The target was the bacterial large ribosomal subunit protein uL18: MRRHKRVRAKVAGTKARPRISVFKSNRNLLVQFIDDQTGKTILSIKGSVSKSNKAKGTKTEKASSIAKALSEKAKEMGIKEAVLDRGGSKYHGRIKALVEGLRAGGLKI

The starting binder was an antibody Fv: VH: QITLKESGPTLVKPTQTLTLTCTVSGFSLTDYRVHWIRQPPGKALEWLGVIFPLGPVSYNAAFMSRLTITKDNSKNQVVLTMNNMDPVDTATYYCARSTKKGFYLEYWGQGTLVTVSS VL: DIQMTQSPSSLSASVGDRVTITCKASQDVRKFLAWYQQKPGKAPKLLIYDASKLQTGVPDRFSGSGYGTDFTFTISSLQPEDIATYFCQQSYPLQTTFGQGTKLEIK

Predicted complex (target, then binder):
């Protein structure tokens, strides 16, 4: 009798309900919408600093600006839902700002 | 009148970094997305990325490791930086403004040919 | 990423002919498909968006149809000024890619 090792289910995305993957670095936030059925990244957005803005954007402000861009694009494409993949990250700070911004833009998460 | 114009070097050596500037007129970069697209001679258009009004950028995954797109709203400029240029990167580079809905490229610059050669 | 395959790669036709070009997406792109005309040495010009909607200022001899993965572009009566390369473009859901193009010549 063969016993399969039980693997904890991961959050999985589809084209209509993509998985939100967030990569944090010291200076940047990379956010991806992923379709796990095809293994393809649907969208990859990184926070950008405008040269016209002398005031440094905070990490939370960058997260909110990404959320606005993503929610605008999702609305245009009729994508109404997504599923957050926190990985090992806690729900606070930049991730909280991102998710709250996406929900405020109408995305069901 | 809505215009976009690409400017920068026309000849770049392999391994060097390309920097192109798109200067826009007739609209605000705080209201509209601007894209970069390239076309190798005789070949298909390749989308490179888009910068959103608030500054986030979406890149084509195939180029993401070498690309940076920035802008200066007060100067009406969008800047493309591409590292580690190679002869296969020889192309005409365009900036374009998309429609308010979707990524349909309704206003294009004239394009600038960049040759990567020793 | 979504691949766009155009057919044919080149085409010769006479003035007045009906010309048909097809574009196939590797995945469902719904209606989010555009067609562009590019003349030599010029930037592309948007002709059709949302698969079938005519851009302002484009002659009505140009049309598009399709949904999902199979799309058709038609010139109802070819004119001499229609010599160009034509490209399809998908923009669904959050990326964009172009077809390889169809070069149209007058014979």
């Amino acid at each position: 009798m063969r016993r399969h090792k039980r693997v904890r289910a991961k959050v999985a995305g589809t084209k209509a309900r993509p998985r939100i993957s967030v990569f944090k670095s010291n200076r940047n936030l990379l956010v991806q919408f992923i379709d796990d059925q095809t293994g393809k990244t649907i969208l990859s957005i990184k926070g950008s600093v405008s040269k016209s803005n002398k005031a440094k954007g905070t990490k939370t402000e960058k997260a909110s600006s990404i959320a606005k861009a993503l929610s605008e694009k999702a609305k245009e494409m009729g994508i109404k839902e997504a599923v957050l993949d926190r990985g090992g990250s806690k729900y606070h700070g930049r991730i909280k700002a991102l998710v709250e911004g996406l929900r405020a833009g109408g995305l069901k998460i | 009148q809505i215009t976009l114009k690409e400017s920068g070097p026309t000849l770049v050596k392999p391994t060097q970094t390309l920097t192109l500037t798109c200067t826009v007129s007739g609209f605000s970069l705080t209201d509209y997305r601007v894209h970069w697209i390239r076309q190798p001679p005789g070949k298909a258009l390749e989308w490179l990325g888009v910068i959103f009004p608030l500054g986030p950028v979406s890149y084509n995954a195939a180029f993401m490791s070498r690309l940076t797109i920035t802008k200066d709203n007060s100067k009406n400029q969008v800047v493309l930086t591409m590292n580690n240029m190679d002869p296969v990167d020889t192309a005409t580079y365009y900036c374009a403004r998309s429609t308010k809905k979707g990524f349909y490229l309704e206003y294009w610059g004239q394009g600038t040919l960049v040759t990567v050669s020793s | 990423d979504i691949q766009m395959t155009q057919s044919p790669s080149s085409l010769s036709a006479s003035v007045g002919d009906r010309v048909t070009i097809t574009c196939k997406a590797s995945q469902d792109v719904r209606k989010f498909l555009a067609w562009y005309q590019q003349k030599p040495g010029k930037a592309p010009k948007l002709l059709i968006y949302d698969a079938s909607k005519l851009q302002t200022g484009v002659p009505d001899r140009f049309s598009g149809s399709g949904y999902g993965t199979d799309f058709t572009f038609t010139i109802s009566s070819l004119q001499p000024e229609d010599i160009a390369t034509y490209f399809c473009q998908q923009s669904y859901p959050l990326q964009t890619t172009f077809g390889q193009g169809t070069k149209l010549e007058i014979k």

The site comprised a target helix, running from Ser65 to Met77, and a strand around Leu43 to Lys46. The heavy chain (HC) met both through CDR-H2, while CDR-L3 of the light chain (LC) lay against Leu43, Lys73 and Met77. Binder residues are marked HC or LC, unmarked residues are the target's, and numbering is sequential along each chain. Every structure and binding outcome here was computed, not measured.

Trial 1 changed HC phenylalanine 52, which rested on Ile45 and Ala69, to tyrosine. The predicted verdict on binding: greatly worsened. The variant could not be placed reliably, and the starting design remained the baseline. The added hydroxyl may have been hard to accommodate against this nonpolar patch.

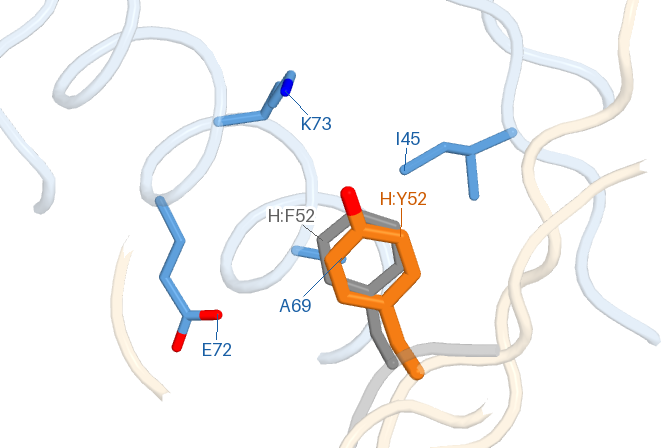
HC phenylalanine 52 to tyrosine near Ile45 and Ala69, with the old side chain gray, the new one orange and target residues blue. Dashes in these pictures mark polar contacts in a single prediction; the description keeps to bonds found in a majority of the models.

Trial 2 changed LC phenylalanine 32, which lay against Met77, to arginine. In short, the swap was predicted to be much worse. No dependable binding mode emerged. A flexible, charged side chain was probably a poor substitute for an aromatic ring beside methionine.

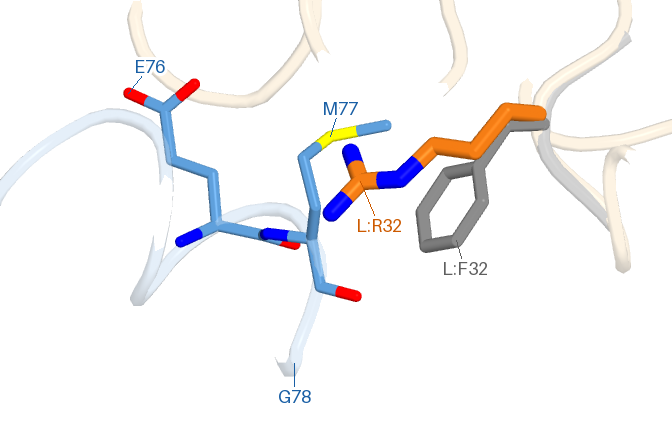
LC phenylalanine 32 to arginine, overlaid on the earlier pose, near Glu76, Met77 and Gly78.

Trial 3 changed LC proline 93, which touched Lys15, Ile42 and Ile79, to methionine. With this swap, engagement with the target was expected to be greatly enhanced, and the variant became the baseline. LC Met93 touched only Ile42, but contacts shifted elsewhere. HC Arg33 moved its salt bridge from Glu76 to Glu72 and escaped the like charge of Lys73. HC Val57 settled against Lys46 and HC Phe103 against Glu76, while HC Pro56 left Ala69. Removing the rigid proline may have let the whole binder seat more favorably.

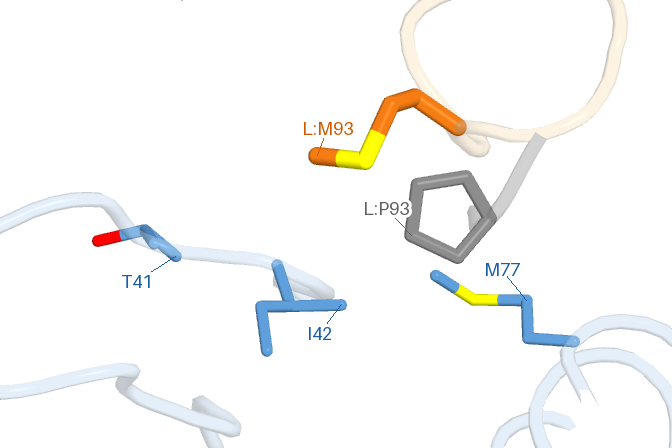
LC proline 93 to methionine, with the old binder overlaid on the new pose, near Thr41, Ile42 and Met77.

Trial 4 combined HC serine 58 to arginine, HC phenylalanine 103 to lysine and LC leucine 94 to threonine. The serine had hydrogen-bonded to the Ser44 backbone, the phenylalanine had touched Lys73 and Glu76, and the leucine had touched Leu43, Ile45 and Lys73. This variant was predicted to be a far weaker binder than the baseline. It adopted a different pose, with HC Arg58 bonding to the backbone of Ala104 and Gly105, LC Thr94 bonding to that of Arg103, and HC Lys103 lacking a stable partner. Losing two hydrophobic side chains plausibly undermined the original pose, although no swap was isolated.

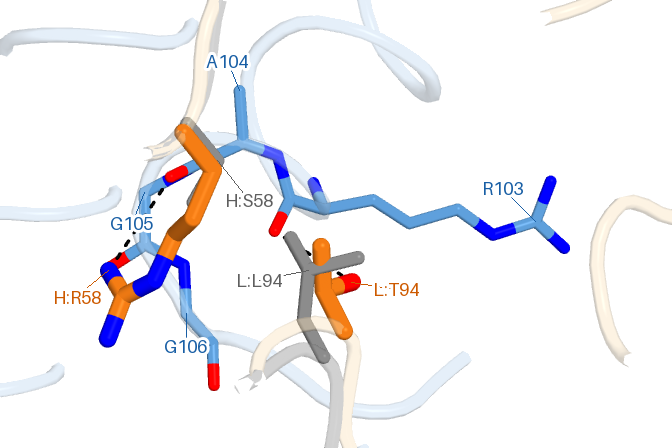
HC serine 58 to arginine and LC leucine 94 to threonine, with the old binder overlaid on the new pose, near target Arg103 to Gly106.

Trial 5 paired HC phenylalanine 52 to threonine with HC leucine 54 to proline. The ring had covered Ile45 and Ala69, and the leucine Ser65 and Lys68. When the pair was modeled, the complex was severely destabilized. No trustworthy pose remained. Threonine may have been too small to span strand and helix, or proline may have distorted CDR-H2.

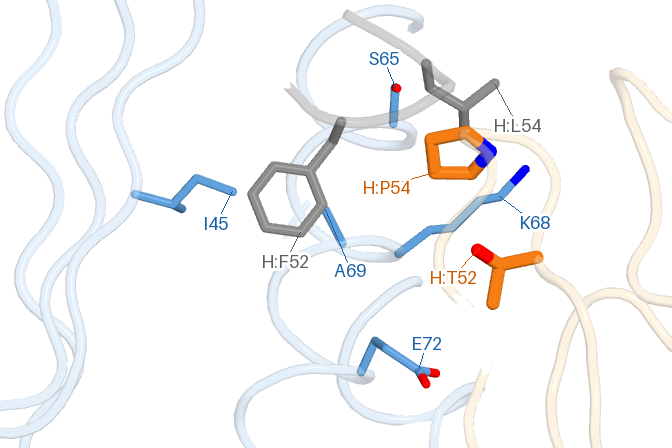
HC phenylalanine 52 to threonine and HC leucine 54 to proline near Ile45, Ser65, Lys68 and Ala69.

Trial 6 paired HC arginine 33 to lysine with HC phenylalanine 52 to tryptophan. The arginine had formed a salt bridge with Glu72, and the phenylalanine had touched Ile45 and Ala69. The computed verdict on binding: improved, and both swaps entered the baseline. HC Lys33 kept the salt bridge, while HC Trp52 kept the packing and added a hydrogen bond to Glu72. LC Met93 gained Met77, although some contacts were lost, including HC Leu54 with Lys68. The indole probably suited a spot where nonpolar surface adjoins a carboxylate, but this trial alone could not separate the swaps.

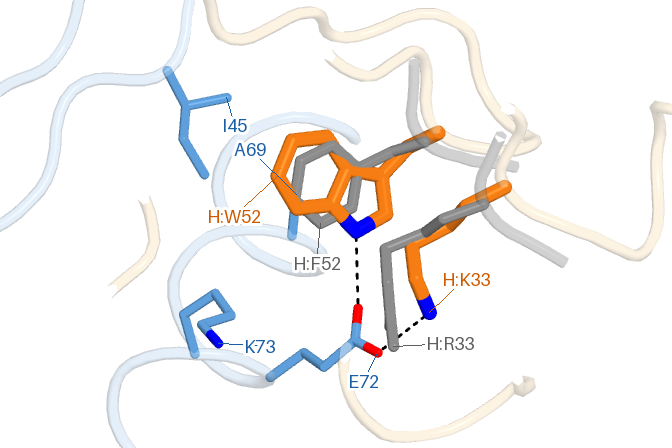
HC phenylalanine 52 to tryptophan and HC arginine 33 to lysine near Ile45, Ala69 and Glu72.

Trial 7 combined HC proline 56 to tyrosine, HC valine 57 to alanine and LC phenylalanine 32 to asparagine. The proline had touched Ser65 and Ile66, the valine had met Lys46 through packing and a backbone hydrogen bond, and the phenylalanine had rested on Glu76. Put briefly, the prediction was much worse. The binder's position became uncertain. Crowding at the helix or lost packing at either other position could have been responsible.

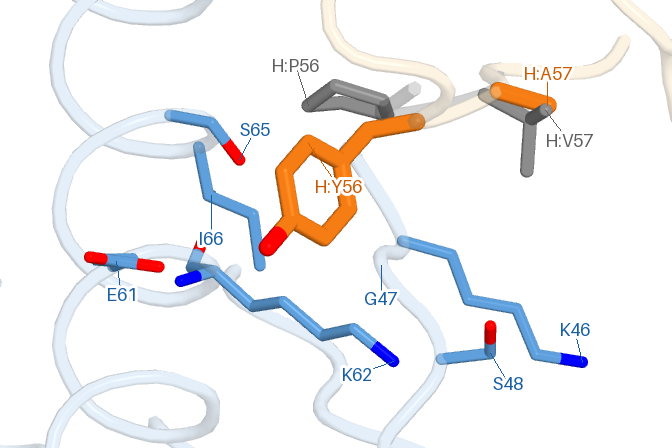
HC proline 56 to tyrosine and HC valine 57 to alanine, overlaid on the earlier pose, near Lys46, Ser65 and Ile66.

Trial 8 combined HC tyrosine 59 to lysine, HC lysine 100 to glutamate and LC tyrosine 92 to phenylalanine. The HC residues had only grazed Lys46 and Glu72, respectively, while LC Tyr92 had lain against Met77 and hydrogen-bonded to its backbone. With these swaps, engagement was expected to be badly impaired. No reliable complex was obtained. Both HC swaps put like charges near target residues, so repulsion was a possible cause, as was loss of the LC hydroxyl.

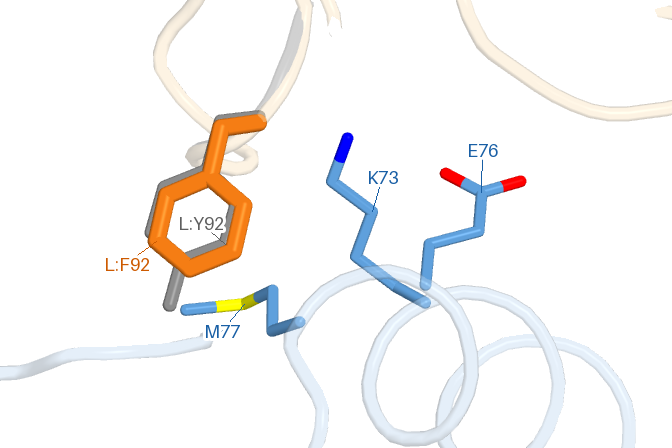
LC tyrosine 92 to phenylalanine near Lys73, Glu76 and Met77.

Trial 9 combined LC serine 91 to arginine, LC tyrosine 92 to phenylalanine and LC leucine 94 to isoleucine. The serine's backbone had bonded to Lys73, the tyrosine had engaged Met77, and the leucine had touched Leu43, Ile45 and Lys73. The variant was predicted to be a weaker binder than the baseline. LC Arg91 kept the backbone bond and paired with Glu76, but brought its charge close to Lys73. LC Phe92 retained its packing and bonded to Lys73 through its backbone, but lost the bond to Met77. LC Ile94 kept the leucine's partners. Repulsion and the lost bond may have outweighed the gains.

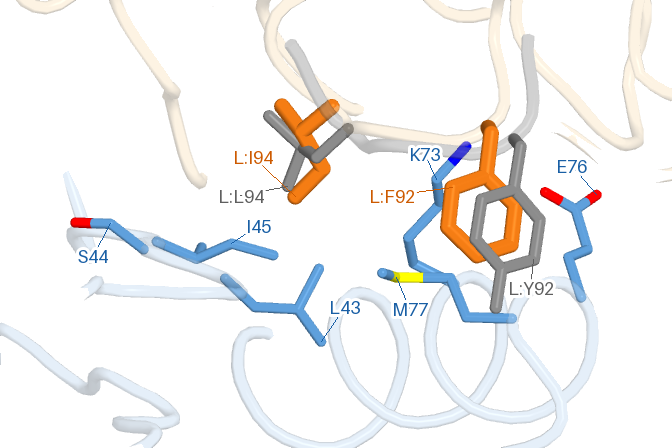
LC leucine 94 to isoleucine and LC tyrosine 92 to phenylalanine near Leu43, Ile45, Lys73 and Met77.

Trial 10 changed LC serine 91, whose backbone bonded to Lys73, to glycine. When this swap was modeled, the complex was essentially unaffected, and the baseline kept serine. Glycine made the same bond, and the LC Tyr92 backbone added one to Lys73. The serine side chain apparently contributed little.

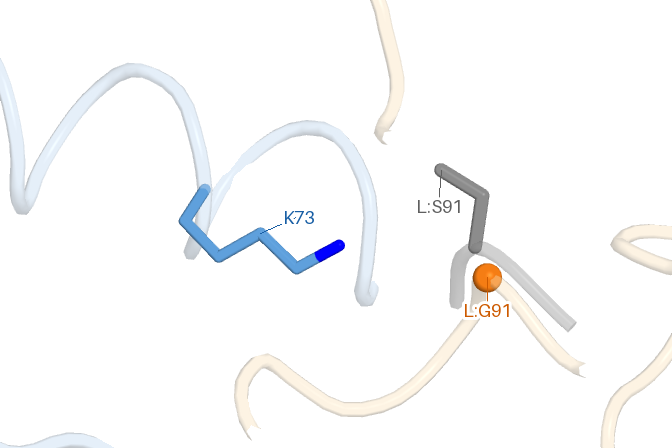
LC serine 91 to glycine near Lys73.

Trial 11 changed HC lysine 33, the salt-bridge partner of Glu72, back to arginine. The predicted verdict on binding: about steady, so lysine stayed. Arginine formed the same bridge, suggesting that either cation served. This reversal also pointed to HC Trp52 as the source of the gain in trial 6.

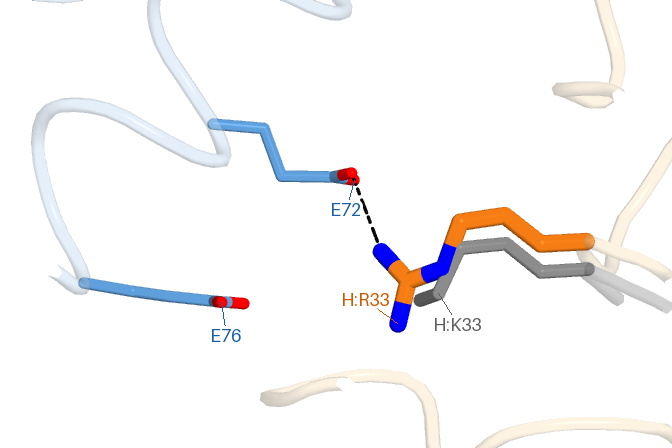
HC lysine 33 to arginine near Glu72 and Glu76.

Trial 12 paired HC serine 58 to threonine with HC tyrosine 59 to threonine. The serine had bonded to the Ser44 backbone, and the tyrosine had brushed Lys46. In sum, the pair was computed to be much worse. HC Thr58 preserved the bond, but HC Thr59 made no lasting contact, HC Val57 lost its packing against Lys46, and LC Leu94 shifted from Ile45 to Ser44. The fit along the strand may have loosened, although these modest changes did not fully explain so large a loss.

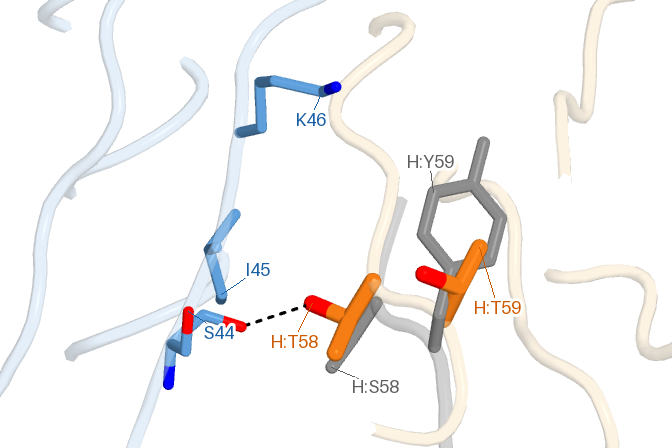
HC serine 58 to threonine and HC tyrosine 59 to threonine near Ser44, Ile45 and Lys46.

Trial 13 changed HC proline 56, which sat against Ser65 and Ile66, to valine. With valine there, engagement was expected to be sharply impaired. Valine kept both partners and added Ile45, so the contacts did not explain the result. Proline's constrained backbone may have helped to shape CDR-H2.

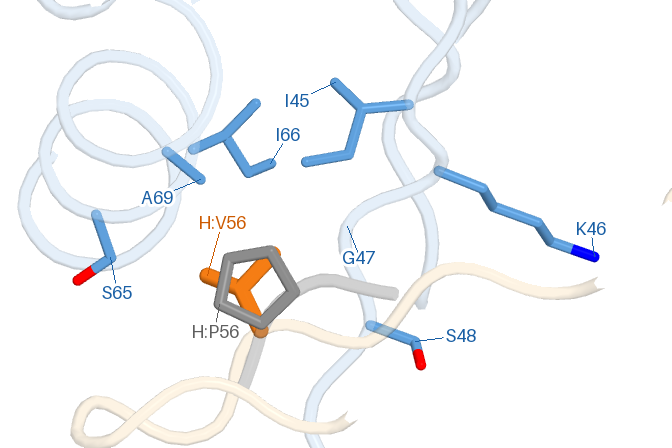
HC proline 56 to valine near Ile45, Ser65 and Ile66.

Trial 14 paired LC arginine 30 to serine with LC leucine 94 to lysine. The arginine had bonded to the Glu76 backbone, and the leucine had nestled among Leu43, Ile45 and Lys73. This variant was predicted to bind far more weakly than the baseline. It had no well-defined pose. Lysine would have placed a charge against nonpolar residues and beside Lys73, though losing the arginine's bond could also have mattered.

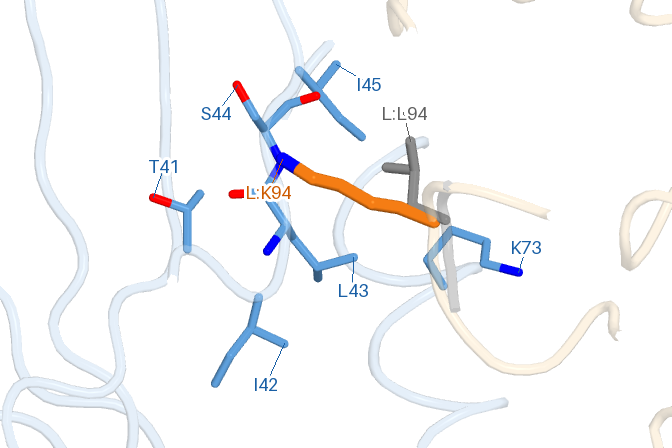
LC leucine 94 to lysine, overlaid on the earlier pose, near Leu43, Ile45 and Lys73.

Trial 15 combined HC tryptophan 52 to tyrosine, HC lysine 101 to arginine and LC serine 91 to glutamine. The tryptophan had engaged Ile45, Ala69 and Glu72, the lysine had skimmed Glu72 and Glu76, and the serine's backbone had bonded to Lys73. When these swaps were modeled, the complex was strongly destabilized. New contacts could not be assigned reliably. HC Tyr52 was a plausible cause given trial 1, but the other swaps could not be excluded.

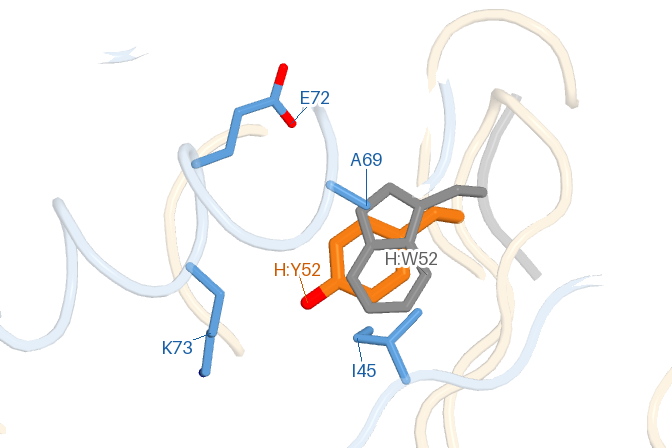
HC tryptophan 52 to tyrosine near Ile45, Ala69 and Glu72.

Trial 16 combined LC leucine 94 to phenylalanine, LC glutamine 95 to proline and LC threonine 96 to asparagine. Only the leucine had made persistent contacts, with Leu43, Ile45 and Lys73. The modeled verdict on binding: improved, and all three swaps were kept. LC Phe94 lay against Leu43 and Lys73, while the other two still lacked stable partners. HC Phe103 regained Glu76 and the LC Tyr92 backbone bonded to Lys73, whereas HC Gly102 lost its bond to Glu76. The ring may have fitted the nonpolar surface better, or proline may have stiffened CDR-L3; their effects were not separated.

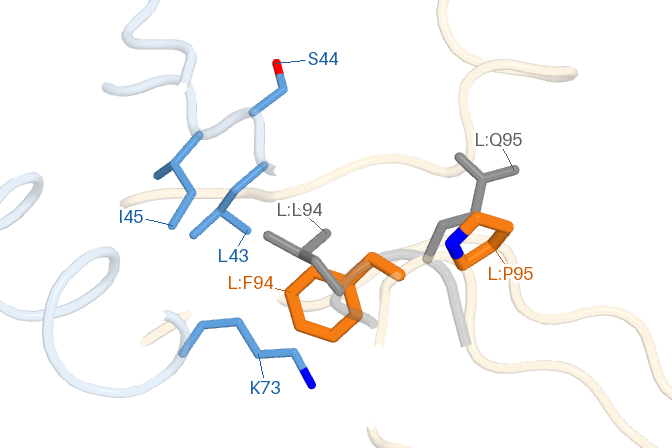
LC leucine 94 to phenylalanine and LC glutamine 95 to proline near Leu43, Ile45 and Lys73.

The best design came from trial 16 and carried HC Lys33 and Trp52 with LC Met93, Phe94, Pro95 and Asn96. It had a confidently modeled interface and was predicted to bind far better than the start: VH: QITLKESGPTLVKPTQTLTLTCTVSGFSLTDYKVHWIRQPPGKALEWLGVIWPLGPVSYNAAFMSRLTITKDNSKNQVVLTMNNMDPVDTATYYCARSTKKGFYLEYWGQGTLVTVSS VL: DIQMTQSPSSLSASVGDRVTITCKASQDVRKFLAWYQQKPGKAPKLLIYDASKLQTGVPDRFSGSGYGTDFTFTISSLQPEDIATYFCQQSYMFPNTFGQGTKLEIK

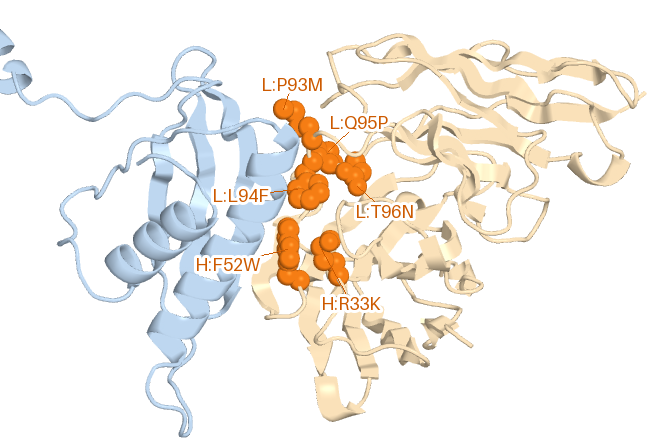
The final complex, with the target pale blue, the binder pale orange and side chains that differ from the start as orange spheres.

Overall, the predictions favored nonpolar packing across the target's strand and helix, supported by polar bonds. At HC 52 they preferred tryptophan, which covered Ile45 and Ala69 while bonding to Glu72, with lysine or arginine at HC 33 pairing with the same glutamate. They favored proline at HC 56, next to the bonds from HC Val57 and HC Ser58 to the strand's backbone. HC Leu54, HC Phe103 and LC Phe32 lined the helix. In CDR-L3 they favored LC Tyr92 and LC Met93 against Met77, a small residue at LC 91, and leucine or phenylalanine at LC 94 against Leu43 and Lys73.

Single swaps argued against tyrosine at HC 52, valine at HC 56, arginine at LC 32 and proline at LC 93. Combined swaps suggested, less firmly, avoiding polar residues at LC 94 and like charges beside Lys46, Glu72 or Lys73.